# Nanobody design against a bacterial toxin-antitoxin translational repressor

The target was a bacterial cytotoxic translational repressor of a toxin-antitoxin stability system.

Target sequence: MPAKVPPFKLQFETIFLESYSRLKPTEQKVIDKAVRRLTTNPRHPSLAIHKAKNAEGKYAEGGNDVFIAYASKSLRVTFEYGPKPGMIAFRNCGYHETCERKI

Starting nanobody, numbered sequentially along the chain: QVQLQESGGGLVQAGGSLRLSCAASGTILSTRPTGWYRQAPGKEREFVATIDDDGRLQYADSVKGRFTISRDNAKNTVYLQMNSLKPEDTAVYYCAVRESYTGVGFYWGQGTQVTVSS

The predicted pose of the binder on its target:
């Protein structure tokens, strides 16, 4: 039911938390905004979500797909759906080079 | 309004232990992820440990096996038990709690200093 999606419950992987903590406060705010948009509307155009080509996720709930969202021109968030219905698991965040190394 | 009060920091010799506390008002810690971060002089803030509303625990690799996060729901308080302390654990330790499941950002405490001497 994509027109109105209930807020997703969020889970954060350890790598995401580590990467987030290394970002400057202004960069953290950019990531926070992207996370909020993902939580309420994953189809928001600013997120420009696409499937990661050579990454496999942990959770069958999301088809084992890993997704990449834009938080800004330079900042990314990686995630998958799951582990349960109505949940999003955030995998990593940061500058796109860093995210690509540990998607 | 949310208030977080850290306590339990201090000076301790290497190999020693400390227990940090984070008491909260204006939010219920058992309903959202809560955790500890630290910042050493000249370094960026780093993740230490978190406990979520389901009781799931996460630790930074640098503290696994030495630190334990726990929560006392009756006291609305989160703890960090720090054992086998090393000089590199010296930092200001901050408590952080998620604003909501669907919101962004954290409420942060003021921090408590931990100093580990060799």

All structures and binding effects described here were predictions from computer models, not measurements.

## 1. Tyr101Pro

In the starting design, CDR3 residue Tyr101 lay against the target's Lys9. With proline there, the modelled interaction got stronger, and the variant became the current lead. Pro101 formed a backbone-to-backbone hydrogen bond with target Leu10. Its ring may have held the loop in a shape suited to pairing with that strand.

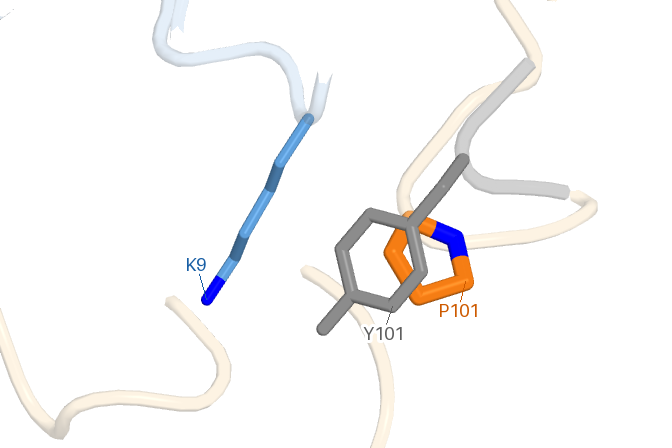
Tyr101Pro near Lys9, with the old side chain in gray, the new one in orange and target residues in blue. These views use one predicted model apiece and draw its polar contacts as dashes; a bond that most other predictions lack is treated as absent in the text.

## 2. Val104Met

Val104, also in CDR3, touched the target's Asp32 and Val35. The methionine variant scored above the current lead and replaced it. Met104 kept both contacts and reached target Phe12, Phe16 and Tyr20, so its longer, flexible nonpolar side chain probably fitted this aromatic patch better. Elsewhere, the binder's Arg56 gained a hydrogen bond to the Phe12 backbone, and its Thr102 met target Phe8.

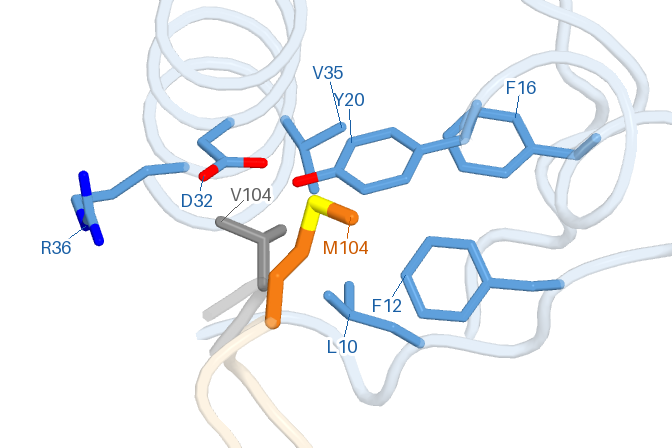
Val104Met among target residues including Phe12, Phe16, Tyr20, Asp32 and Val35.

## 3. Asp52Leu

Asp52 in CDR2 only grazed the target's Gln11. Leucine strengthened the modelled interaction and was carried forward. Leu52 made no lasting contact with the target, but the binder's Arg56 traded its packing on Gln11 for a hydrogen bond and lost its links to target Phe12 and Glu13. These changes did not clearly explain the gain.

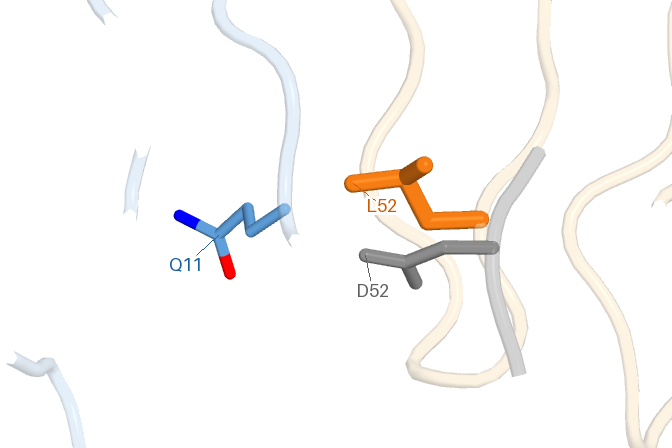
Asp52Leu beside target Gln11.

## 4. Met104Pro

Met104 bridged the target's three aromatic residues and its Asp32 and Val35. Proline scored far below the current lead and was dropped. It retained the aromatic contacts but lost the other two, and the nanobody shifted. Framework Glu44 and Arg45 engaged target Arg22, while framework Phe47 let go of Leu17 and Ser21. The shorter reach of proline and the altered pose may both have contributed.

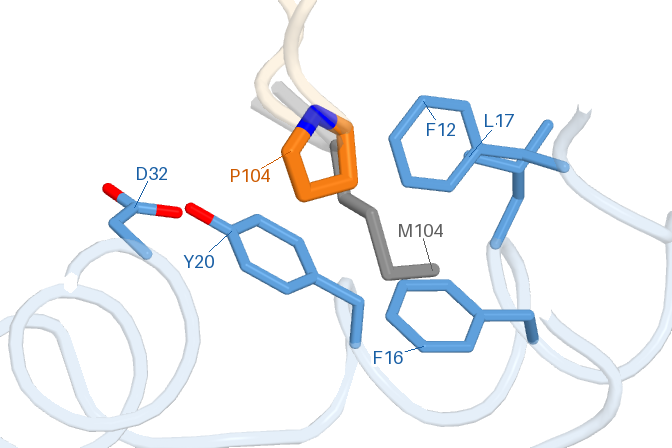
Met104Pro near target Phe12, Phe16, Tyr20 and Asp32, with the earlier binder superimposed on the new pose.

## 5. Thr102Gly

CDR3 residue Thr102 rested on the target's Pro7 and Lys9. Glycine made the modelled interaction much weaker, so threonine stayed. The variant had no reliable placement on the target. Removing the side chain may have both cost packing and loosened the loop.

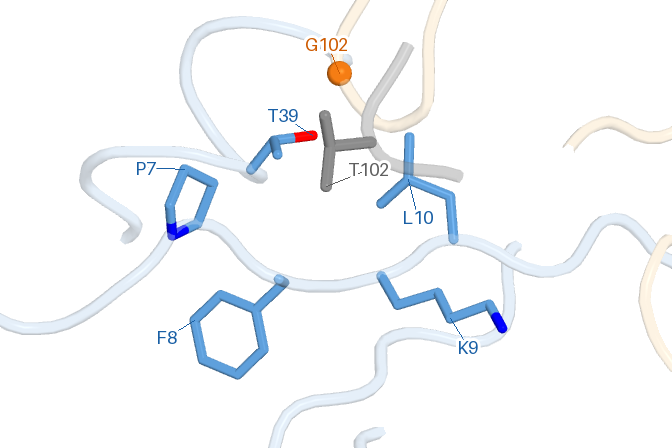
Thr102Gly beside target residues 7 to 10 and Thr39.

## 6. Thr102Gln

The same threonine, lying against target Pro7 and Lys9, was changed to glutamine. This scored about level with the current lead and was not adopted. Gln102 touched only Pro7, which suggested that having a side chain here mattered more than threonine's exact shape.

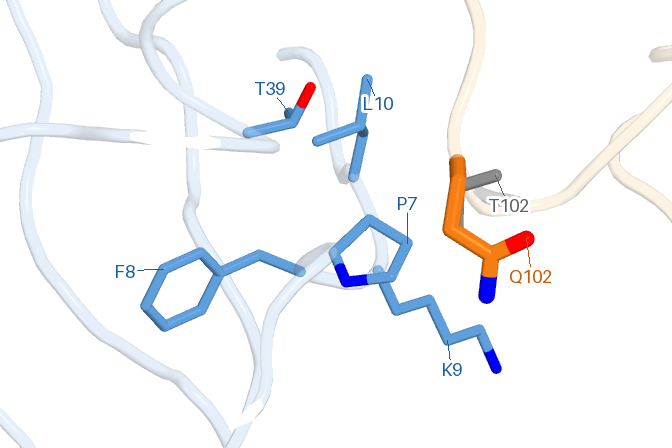
Thr102Gln near target Pro7, Phe8, Lys9, Leu10 and Thr39.

## 7. Pro33Leu

Pro33 in CDR1 had no consistent contact with the target. The leucine variant scored far below the current lead and was discarded. Its binding pose was uncertain. No lost contact accounted for this, though proline may have been supporting the shape of the binding loops.

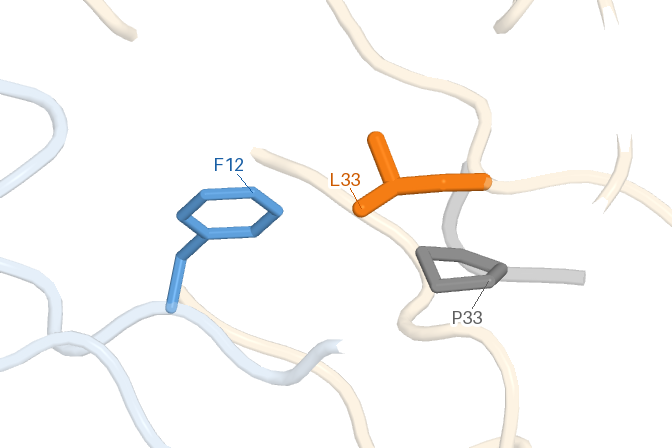
Pro33Leu with target Phe12.

## 8. Arg56Glu

Arg56 in CDR2 formed a hydrogen bond with the target's Gln11. Reversing its charge greatly weakened the modelled interaction, and arginine was retained. No dependable pose emerged. Glutamate may have been unable to replace that bond, or been repelled by nearby target Glu13.

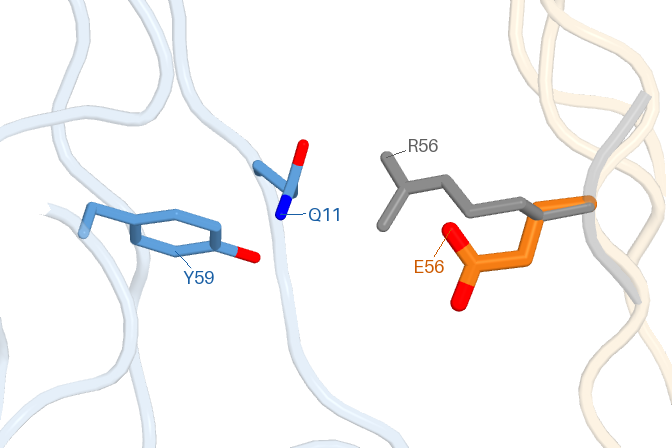
Arg56Glu near the target's Gln11 and Tyr59, with the variant superimposed on the earlier pose.

## 9. Tyr59His/Arg98Lys/Pro101Ser

The binder's Tyr59, in CDR2, brushed target Thr14 and Glu18. In CDR3, Arg98 lay on target Phe12, while Pro101 touched Lys9 and paired with the Leu10 backbone. Together, the three mutations scored far below the current lead, and none was kept. The complex could not be modelled confidently. Losing proline's rigidity or arginine's flat packing group could have mattered, but the effects were not separable.

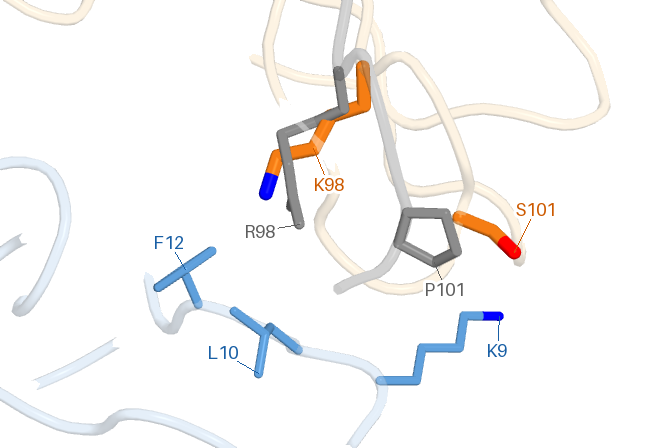
Pro101Ser and Arg98Lys near target Lys9, Leu10 and Phe12, with the variant superimposed on the earlier pose.

## 10. Arg56Phe/Tyr59Val/Arg98Phe

This step replaced the binder residues that bonded to target Gln11, brushed Thr14 and Glu18, and lay on Phe12, respectively. The modelled interaction got much weaker, and the current lead stood. Again there was no trustworthy pose. The set removed two positive charges and a hydrogen bond to the target, but no single mutation could be blamed.

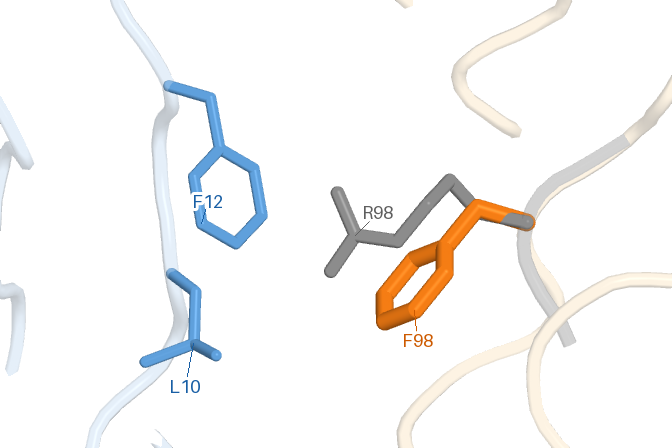
Arg98Phe near target Leu10 and Phe12, with the variant superimposed on the earlier pose.

## 11. Met104Ala

Met104 covered the target's Phe12, Phe16, Tyr20, Asp32 and Val35. Alanine scored far below it and was rejected. The nanobody no longer had a well-defined position, probably because a methyl group left most of this patch uncovered.

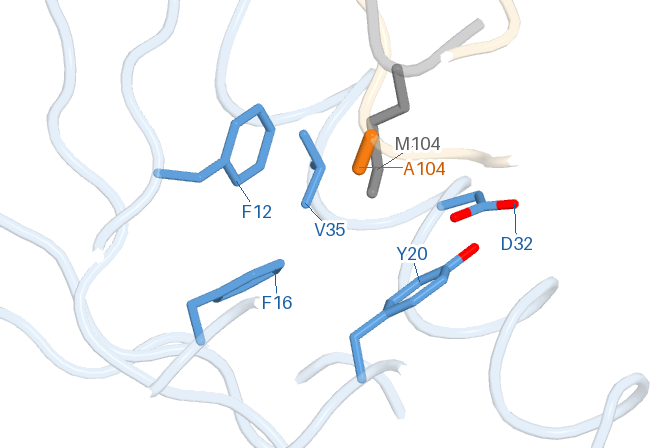
Met104Ala facing target Phe12, Phe16, Tyr20, Asp32 and Val35.

## 12. Gly103Pro

Gly103 in CDR3 made only slight contact with the target's Leu10. With proline, the modelled interaction became much weaker, so glycine remained. The pose was unreliable. Proline restricts the backbone and lacks an amide hydrogen, either of which may have disturbed this part of the loop.

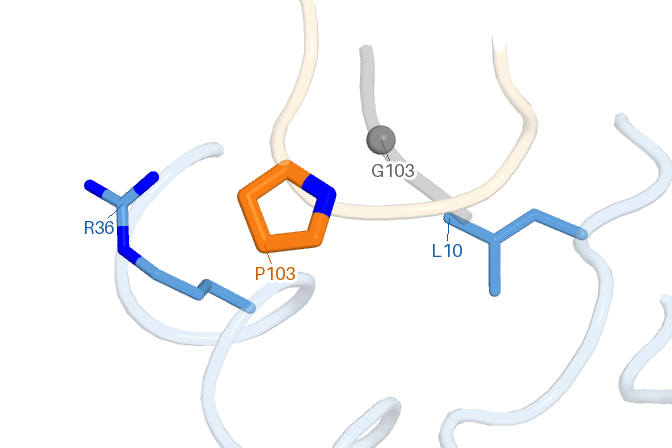
Gly103Pro near target Leu10 and Arg36, with the variant superimposed on the earlier pose.

## 13. Gly103Thr

The same glycine, at the edge of target Leu10, was changed to threonine. The modelled interaction was essentially unchanged, and the mutation was not carried forward. Thr103 also just skimmed Leu10. The position evidently had room for a side chain, making backbone constraint the likelier problem with proline.

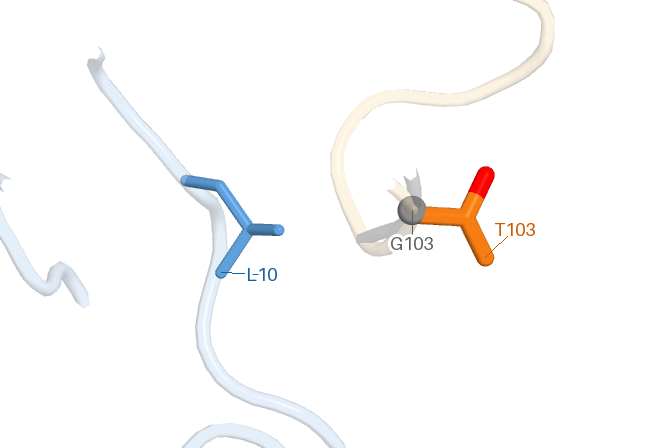
Gly103Thr beside target Leu10.

## 14. Tyr59Phe

The binder's Tyr59 lightly touched target Thr14 and Glu18. Phenylalanine scored about the same, leaving the current lead in place. Phe59 still grazed Thr14, and framework Glu44 lost its contact with target Pro25. The tyrosine hydroxyl appeared to contribute little.

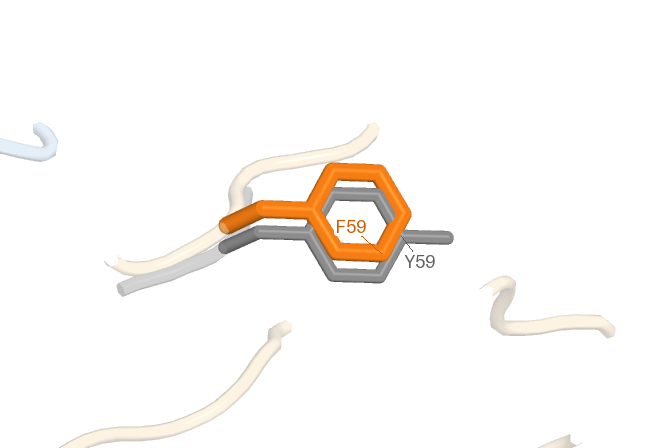
Tyr59Phe, with no target residue close enough to be drawn.

## 15. Thr50Tyr

Thr50 in CDR2 made marginal contact with the target's Leu17. Tyrosine scored far below the current lead and was not kept. Its ring did settle against Leu17, and the binder's Phe47 and Gln58 gained contacts with target Glu13, Thr14 and Glu18. However, binder Arg98 came off target Phe12. The bulky ring may have crowded the interface, though the contacts alone did not explain so large a drop.

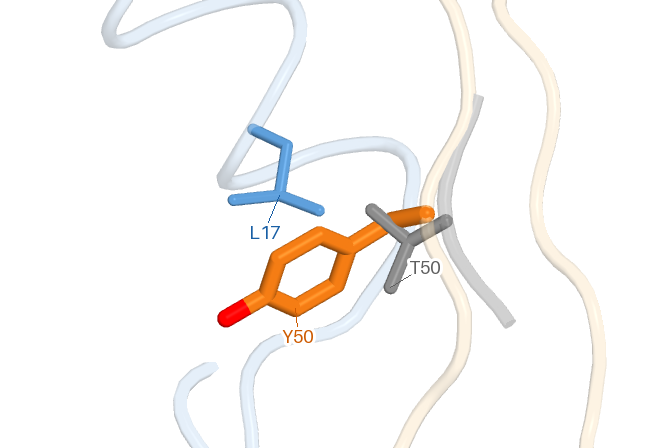
Thr50Tyr beside target Leu17.

## 16. Thr102Gln/Met104Pro/Gly105Arg

In CDR3, Thr102 touched target Pro7 and Lys9, Met104 spanned the aromatic patch plus Asp32 and Val35, and Gly105 had no stable contact. The triple mutant scored far above the current lead and took its place.

Gln102 hydrogen-bonded to the target's Leu10 backbone, and Pro104 sat on Phe12, Phe16 and Tyr20. Arg105 lay against target Tyr20 and Asp32, forming a hydrogen bond with the first and a salt bridge with the second. The pose shifted, with framework Glu44 forming a salt bridge to target Arg22, Tyr37 meeting Glu18, and Phe47 releasing Leu17 and Ser21.

Individually, Thr102Gln had been neutral and Met104Pro strongly unfavorable. Arg105 plausibly took over the Asp32 contact that proline gave up, while proline may have helped aim it. Gly105Arg was never tried alone, so the gain belonged to the combination.

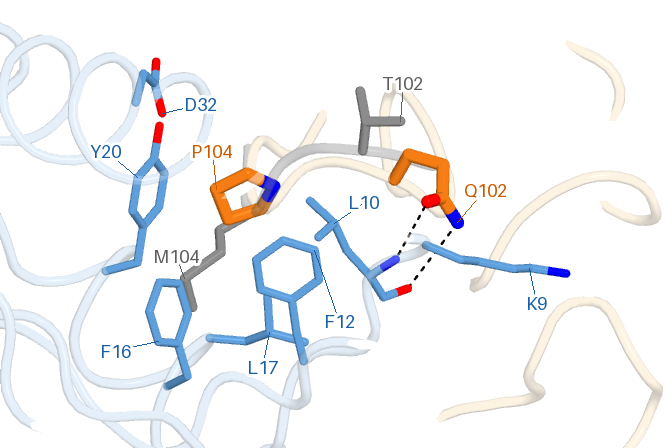
Met104Pro and Thr102Gln near target Leu10, Phe12, Phe16, Tyr20 and Asp32, with the earlier binder superimposed on the new pose.

## The final design and what the target favored

The best design came from step 16 and carried Asp52Leu/Tyr101Pro/Thr102Gln/Val104Pro/Gly105Arg relative to the start. It scored far above the starting nanobody, with a confidently predicted interface.

Final sequence: QVQLQESGGGLVQAGGSLRLSCAASGTILSTRPTGWYRQAPGKEREFVATILDDGRLQYADSVKGRFTISRDNAKNTVYLQMNSLKPEDTAVYYCAVRESPQGPRFYWGQGTQVTVSS

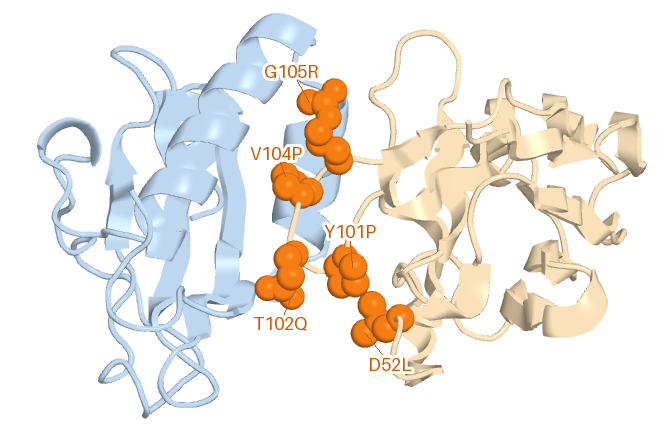
The final complex, with the target in pale blue, the binder in pale orange and side chains that differ from the start as orange spheres.

The predictions favored a CDR3 that covered the target's Phe12, Phe16 and Tyr20 with a nonpolar side chain while also reaching Asp32. Methionine at binder position 104 did both. Proline there was favored only alongside Gln102 and Arg105, where the arginine supplied a positive charge for Asp32 and a hydrogen bond for Tyr20. A hydrogen bond to the target's Leu10 backbone also recurred, first from Pro101 and finally from Gln102.

The rest of the final interface lay along the target helix from Thr14 to Arg22. The binder's aromatic Tyr37, Phe47, Phe106 and Trp108, together with Arg98, packed against Thr14, Leu17, Glu18 and Ser21. Acidic Glu44 and the backbone of Arg45 engaged target Arg22.

In the backgrounds tried, the predictions argued against glycine at binder position 102, proline at 103, alanine or an unaccompanied proline at 104, leucine at 33, tyrosine at 50 and glutamate at 56. They also favored trying neighboring CDR3 mutations together, since a mutation that scored poorly alone was part of the best design.